Substitutions in a minibinder against a DUF985 domain-containing protein

The target was a DUF985 domain-containing protein from the Terrabacteria group.

Target sequence: MPTSADRPDRPPRAEQLDLAPHPEGGWYRQTWASPVEVMLAGPDGTTLTRPTATLILFYLPAGEFSTWHRVTWDETWVAAEGTVLLETGGDGDLPVGGERHRVGLQPDDEPHVVIPGGVWQRTLPRDDADALVSCLVSPGFDFVDLEIRGG

Starting binder sequence: RRLRFKNEEDYMIFMAYYLRAAAASGETATVKDLFKLLAEPLSEEIQKSMLEVLEKYGFEGYEFVEVR

Predicted structure:
């Protein structure tokens, strides 16, 4: 049973891609932040400057999952390897299980899915297969945008 | 006391696991709130919860230092 404490070896794919643990679950690395910036209104009336988009690799080894989380801005999941089982949870204060998406490259899969900002999302674990996706957030992601919740 | 790490990588990994543990208890957790918490002297209760995560996940390069 991989626990982060018993790590410590990163899964081989995460090592190959130089990925770190993500607070929501899984393994990631930001591979790009757009050099074009946008100015946004902050929550307290201040001005935030953000890249117009950021891009990460996100890897889910078999049995691992992304717990319920939401991000301030839209997040696009783009399939690369395997299939991610993604579930939305509405935009209320607490996630409530809802629509499910298979993000992947098989004929019945969606090759990409956009989750609107403020909508709860999670993945369901796959015991038998790894998955790799790209996640693009626009406007660009900062960890201050991330809320996570178990469940 | 405050929690200090020998290197930034261990700090970021700790943040990931501490937030996962908080979320597992059924609470909503944010990175912003954790940054705020770590910027202030820690209550005994918080020190205990952080130590539980540090020990569970095998961190070695950390210390709790007096704020003086």
């Amino acid at each position: 049973m991989p626990t982060s404490a018993d790590r410590p070896d990163r899964p081989p794919r995460a090592e190959q891609l130089d990925l770190a643990p993500h607070p929501e679950g899984g393994w990631y690395r930001q591979t790009w932040a757009s050099p074009v910036e946008v100015m946004l209104a902050g929550p307290d009336g201040t001005t935030l400057t953000r890249p117009t988009a950021t891009l990460i690799l996100f890897y889910l080894p078999a049995g691992e999952f992304s717990t319920w989380h939401r991000v301030t801005w839209d997040e696009t999941w783009v399939a690369a390897e395997g299939t991610v089982l993604l579930e939305t949870g509405g935009d209320g204060d607490l996630p409530v299980g809802g629509e499910r998406h298979r993000v992947g490259l098989q004929p019945d899969d969606e090759p990409h899915v956009v989750i609107p900002g403020g909508v709860w999302q999670r993945t369901l674990p796959r015991d038998d297969a790894d998955a790799l996706v790209s996640c693009l957030v626009s406007p660009g992601f900062d960890f201050v945008d991330l809320e996570i919740r178990g469940g | 006391r405050r929690l200090r790490f020998k290197n930034e990588e261990d700090y970021m990994i700790f943040m990931a696991y501490y937030l996962r543990a908080a979320a597992a208890s059924g609470e909503t957790a944010t990175v912003k709130d954790l940054f705020k918490l770590l910027a202030e002297p820690l209550s005994e209760e918080i020190q205990k919860s952080m130590l539980e995560v540090l020990e569970k996940y095998g961190f070695e390069g950390y210390e709790f230092v007096e704020v003086r």

All structures and outcomes described here were computed rather than measured, and may not reflect real binding.

Trial 1. With the substitutions A16F and Y17H in the binder's first helix, binding was expected to decrease relative to the starting design, which served as the first reference. Neither version could be placed reliably on the target, so no contact explained the decline.

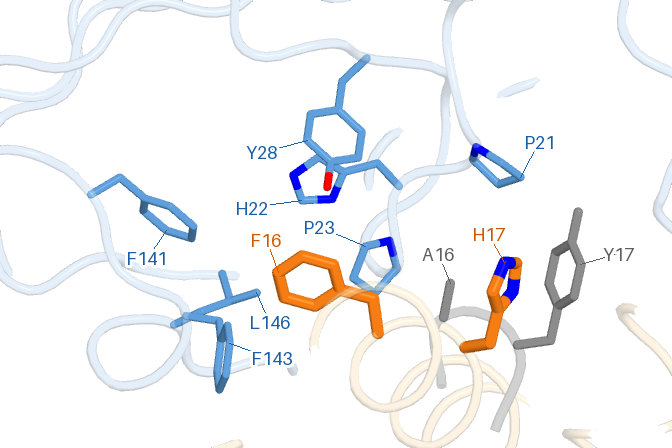
A16F and Y17H near target P21, H22, P23 and F143, with old side chains gray, new ones orange and target residues blue. Only one of the repeated predictions is pictured each time, with dashes for its possible hydrogen bonds; only those that persist from model to model count as bonds in the text.

Trial 2. When L19W in the binder's first helix and K56M in its third were modeled, the complex was destabilized relative to the reference. The pair added a bulky ring and removed a positive charge, but the binding geometry remained too uncertain to show which mattered.

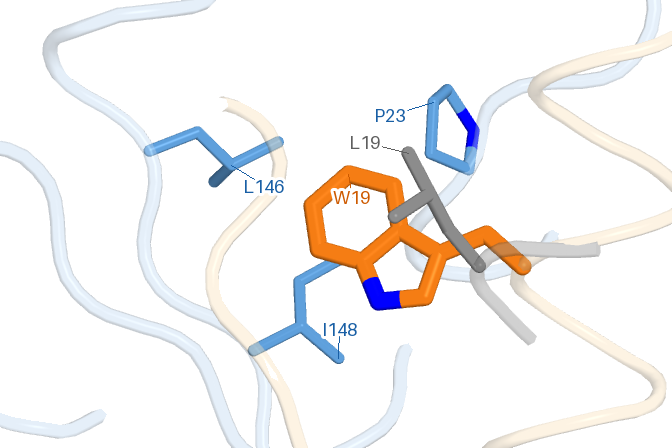
L19W with target P23, L146 and I148.

Trial 3. V31L and Y57V, in the binder's second and third helices, worsened predicted binding versus the reference. One side chain grew and the other lost its aromatic ring, again without a dependable placement to interpret. The starting design remained the reference.

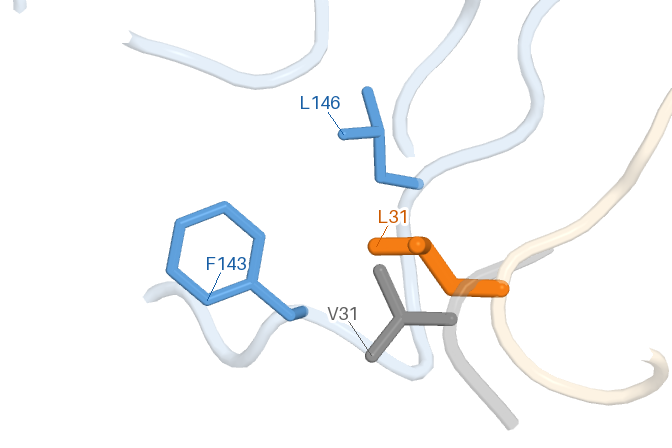
V31L with target F143 and L146.

Trial 4. Once F35R in the binder's second helix and Q47E in its third were introduced, binding was expected to increase greatly over the reference. The binder now took up a well-defined position. Its R35 grazed target D142 and V144, while its E47 made no lasting contact. Arginine may have suited the acidic surroundings of target D142 better than phenylalanine, but so slight a contact hardly explained the gain, and neither substitution was tested alone. Both were carried forward in the new reference.

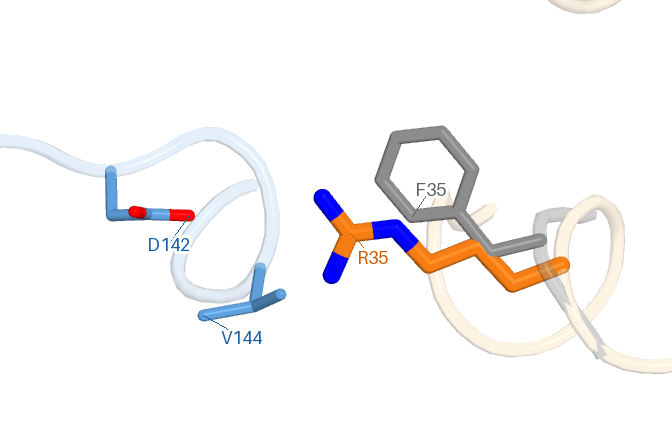
F35R with target D142 and V144.

Trial 5. When A22V in the binder's first helix and F59I in a loop were modeled, the complex was further stabilized. Neither new side chain touched the target steadily, and the contact of binder F59 with target R7 disappeared. However, binder L19 now rested against target I148, and binder T28 against target R149, suggesting an indirect improvement in how the binder was seated. This variant became the reference.

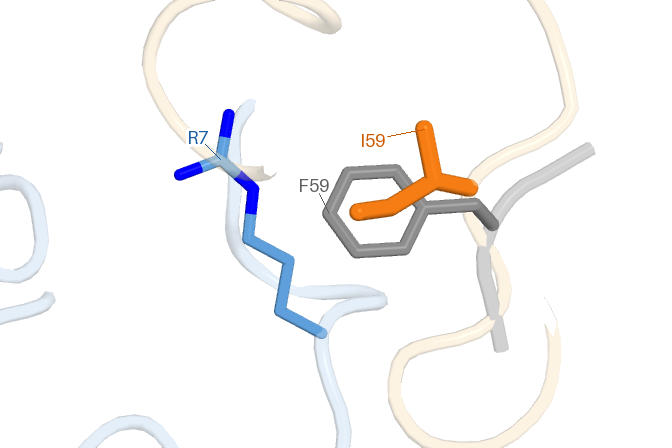
F59I with target R7.

Trial 6. I13A and M15R, both in the binder's first helix, weakened predicted binding versus the reference. Alanine only brushed target P21, against which isoleucine had packed. Methionine had spanned target P23 and F143, whereas arginine kept F143 and hydrogen-bonded to target Y28. Binder M12 also shifted from target F143 to Y28, and binder L19 left target I148. The new hydrogen bond apparently did not repay the lost nonpolar packing.

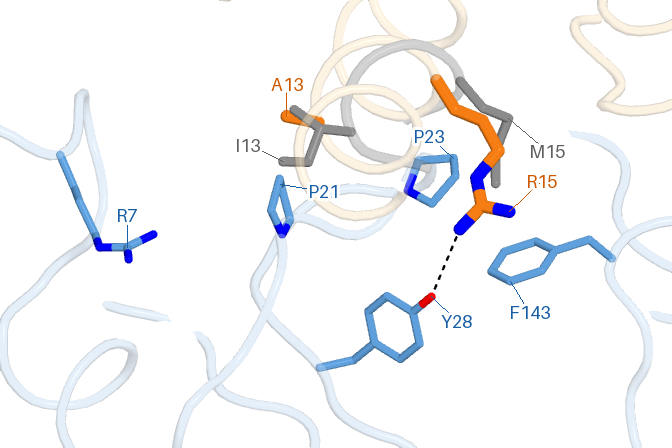
I13A and M15R with target P21, P23, Y28 and F143.

Trial 7. With M15E and L19Y, binding was expected to fall far below that of the reference. Binder M15 had lain against target P23 and F143, and binder L19 against target P23 and I148; their replacements only skimmed these partners. Binder V31 gained contacts with target L146 and I148, including a backbone hydrogen bond to L146, but these probably could not offset the looser fit of more polar side chains on a nonpolar surface.

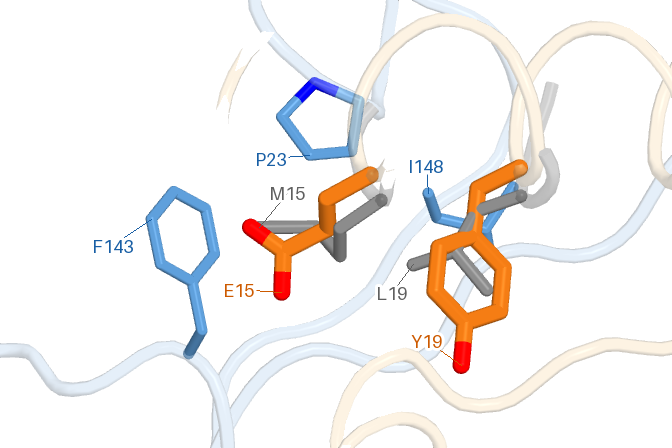
M15E and L19Y with target P23, F143 and I148.

Trial 8. When E9K and Y17A in the binder's first helix were modeled, the complex was strongly destabilized relative to the reference. The charge reversal removed a salt bridge to target R7, and binder positions 16 and 17 both lost contact with target P21. Either the electrostatic change or the lost packing could have dominated.

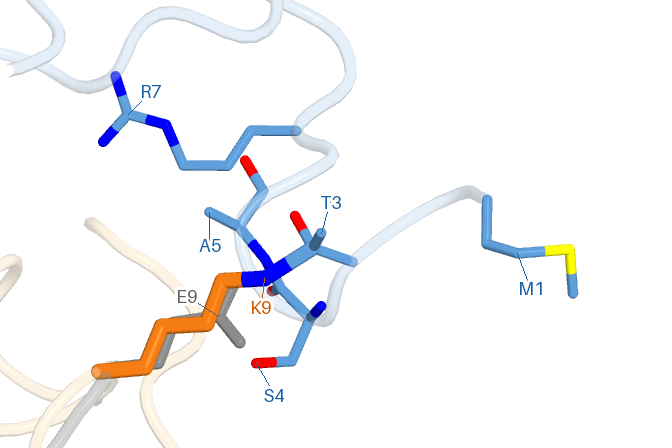
E9K with target M1, T3, S4, A5 and R7.

Trial 9. M15Y and A23Y sharply reduced predicted binding versus the reference. Binder Y15 kept methionine's partners. Farther along the same helix, A23 had fitted against target I148 and R149 and formed a backbone hydrogen bond with target G150. Tyrosine there reached target T67 but lost that bond and the R149 contact, while binder L19, G26 and T28 also lost contacts. The larger ring may have pried this region apart.

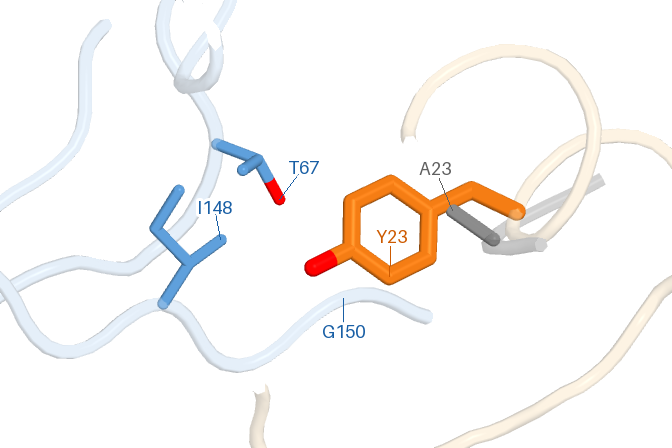
A23Y with target T67, I148 and G150, the old binder superimposed on the new pose.

Trial 10. Once M12L and M15W were introduced into the first helix, binding was expected to decrease greatly relative to the reference. Binder M12 had leaned on target F143, but leucine made no stable contact. Tryptophan retained target F143 without P23, and binder L19 lost target I148. Flexible, unbranched methionines may have followed this surface more closely than these replacements.

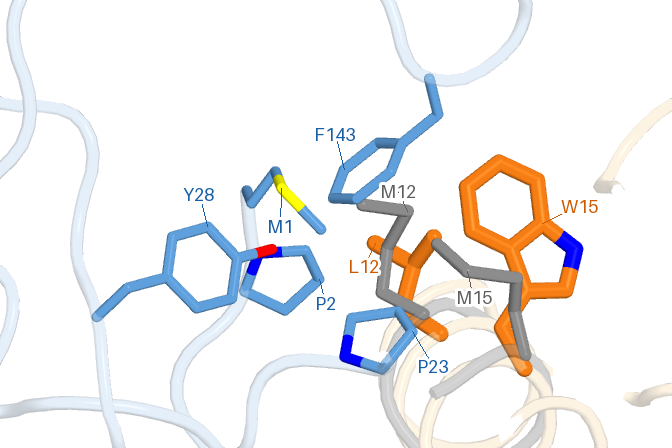
M12L and M15W with target P23, Y28 and F143.

Trial 11. When A16D and R20M in the first helix were modeled, the complex was far less stable than the reference. Binder A16 had nestled against target P21, H22 and P23, and binder R20 had hydrogen-bonded to the backbone of target H22 and G26. The variant could not be positioned reliably. Plausibly, aspartate crowded a tight site, while methionine could not donate arginine's hydrogen bonds.

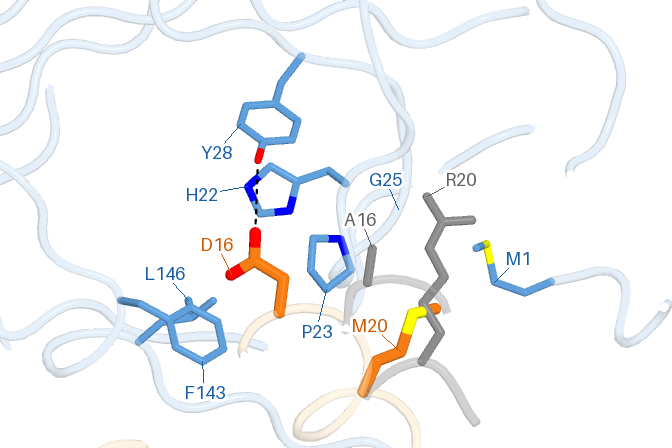
A16D and R20M with target H22, P23, G25 and Y28.

Trial 12. A23Y, paired with E27Y in the following loop, made predicted binding much worse than the reference. Binder position 27 touched the target only lightly before and after. Binder Y23 gained hydrogen bonds to the backbone of target P23 and E24, but the bond to target G150 vanished, as did that between binder G26 and target R149. The resemblance to trial 9 suggested crowding at binder position 23, without isolating it.

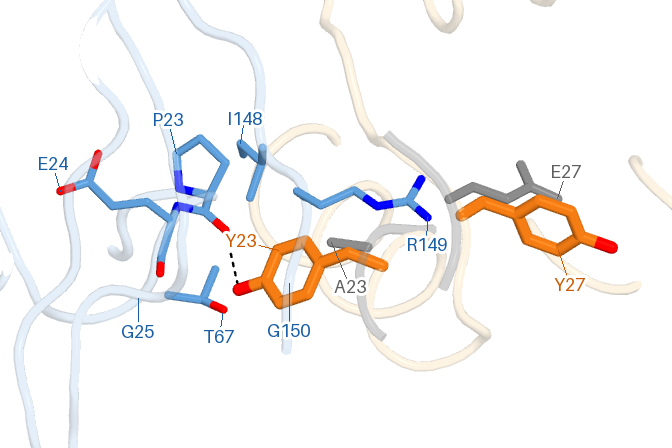
A23Y and E27Y with target P23, E24, I148, R149 and G150.

Trial 13. With A23N and E27Y, binding was expected to drop steeply relative to the reference. Binder N23 lay against target G150 without alanine's backbone hydrogen bond or its other contacts, and binder Y27 had no steady partner. Binder L19, R20 and G26 lost contacts with target I148, P23 and R149, respectively. Even a modest enlargement of the alanine may have been too much.

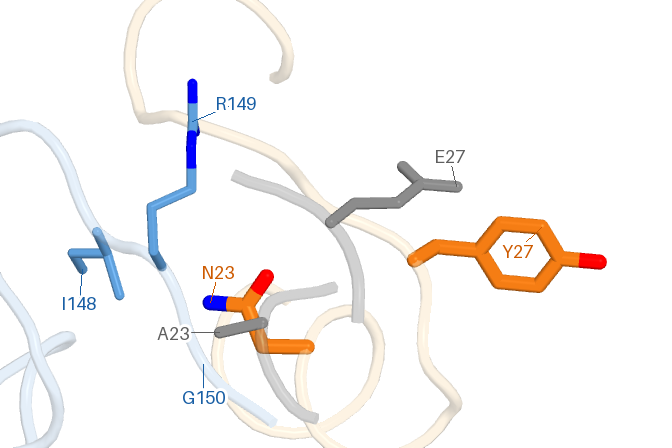
A23N and E27Y with target I148, R149 and G150.

Trial 14. When L19I and V31F were modeled, the complex was greatly destabilized relative to the reference. Isoleucine kept leucine's partners, and phenylalanine added target P23 to valine's contact with target F143. Yet binder M15 lost both of those residues, and binder A23 lost target I148. The new ring may have displaced the methionine instead of enlarging the interface.

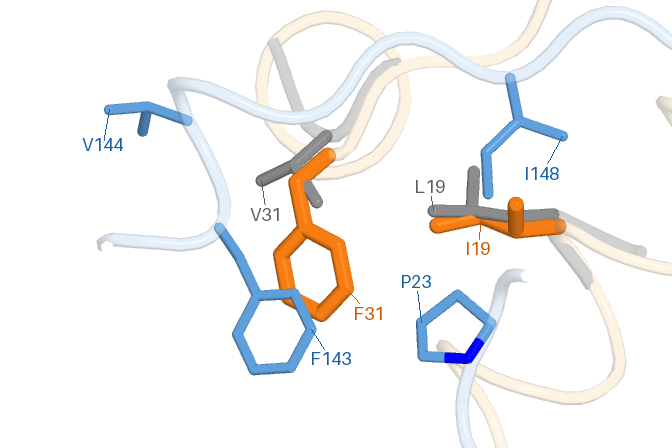
L19I and V31F with target P23, F143, V144 and I148.

Trial 15. R20Y and A23T caused a large deterioration in predicted binding versus the reference. No trustworthy placement remained, so the cause could only be inferred. Tyrosine probably could not reproduce arginine's hydrogen bonds to the target backbone, and branched threonine may have fitted poorly beside target I148 and R149.

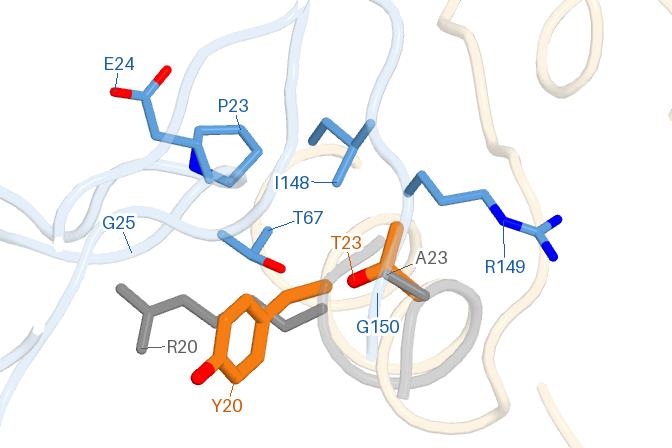
R20Y and A23T with target P23, G25, I148, R149 and G150.

Trial 16. Once I13V and V31L were introduced, binding was expected to stay about level with the reference. Binder V13 retained target P21 and also met target R7, while binder L31 still contacted target F143. These conservative exchanges seemed to preserve the nonpolar packing, but were not carried forward.

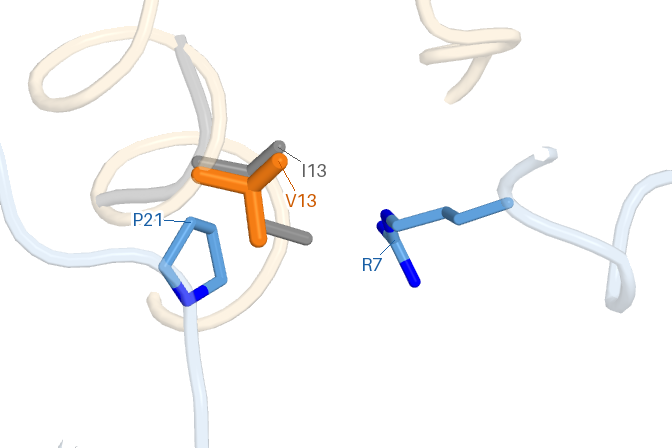
I13V with target R7 and P21.

Trial 17. When E9A and M12Y were modeled, the stability of the complex was essentially unaffected, and the reference was retained. Binder Y12 took over methionine's contact with target F143. Binder A9 lost the salt bridge to target R7 and only brushed target T3. The bridge therefore appeared dispensable, unless the tyrosine compensated for it.

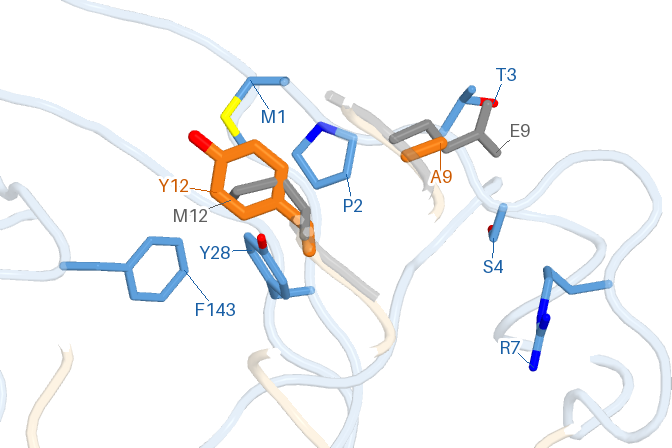
E9A and M12Y with target T3, R7, Y28 and F143.

Trial 18. Y17R and L19F left predicted binding far weaker than the reference. Both new side chains kept the old partners, and arginine added a salt bridge to target D9. Binder E27 also gained a backbone hydrogen bond to target G150. However, binder R20 shifted from target P23 to P21, and binder A23 lost its packing against target I148 and R149. These disturbances may have outweighed the new bonds.

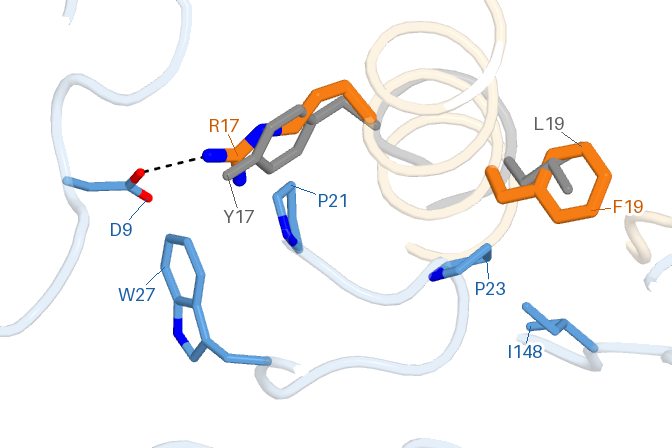
Y17R and L19F with target D9, P21, P23 and I148.

The best design overall came from trial 5. It carried A22V, F35R, Q47E and F59I, and was predicted to bind far better than the starting design.

Final binder sequence: RRLRFKNEEDYMIFMAYYLRAVAASGETATVKDLRKLLAEPLSEEIEKSMLEVLEKYGIEGYEFVEVR

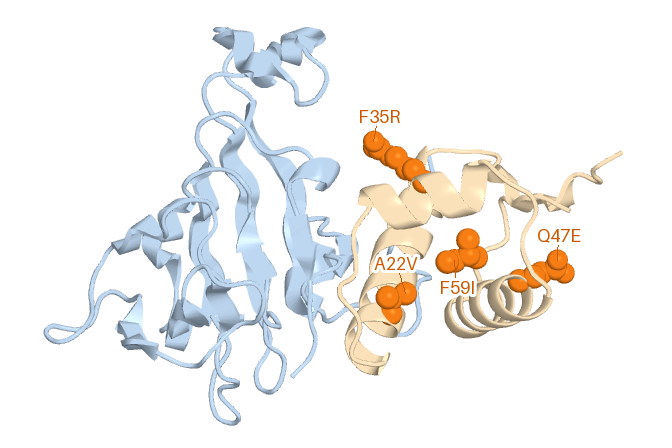
The final complex, with the target pale blue, the binder pale orange and side chains that differ from the start as orange spheres.

The predictions favored a binder whose first helix covered target P21, P23, F143 and I148 with largely nonpolar side chains: methionine at 15, tyrosine at 17 and leucine at 19. They also favored small alanines at binder positions 16 and 23, and arginine at 20 to bond with the target backbone. Binder loop residues G26, T28, A29 and T30 held target E147 to R149 through packing and hydrogen bonds, while binder V31 met target F143. Outside this core, the preferred binder pairs were R35 with E47 and V22 with I59.

In the pairs tested on the best design, the binder tolerated alanine for E9, tyrosine for M12, valine for I13 and leucine for V31. The predictions disfavored variants with larger residues at binder position 16 or 23, charged or aromatic residues at 15, replacements of Y17, L19 or R20, lysine at 9, leucine at 12 or phenylalanine at 31. Because substitutions always came in pairs, these individual preferences remained inferences, but new polar bonds repeatedly failed to rescue predicted binding when the existing packing was disturbed.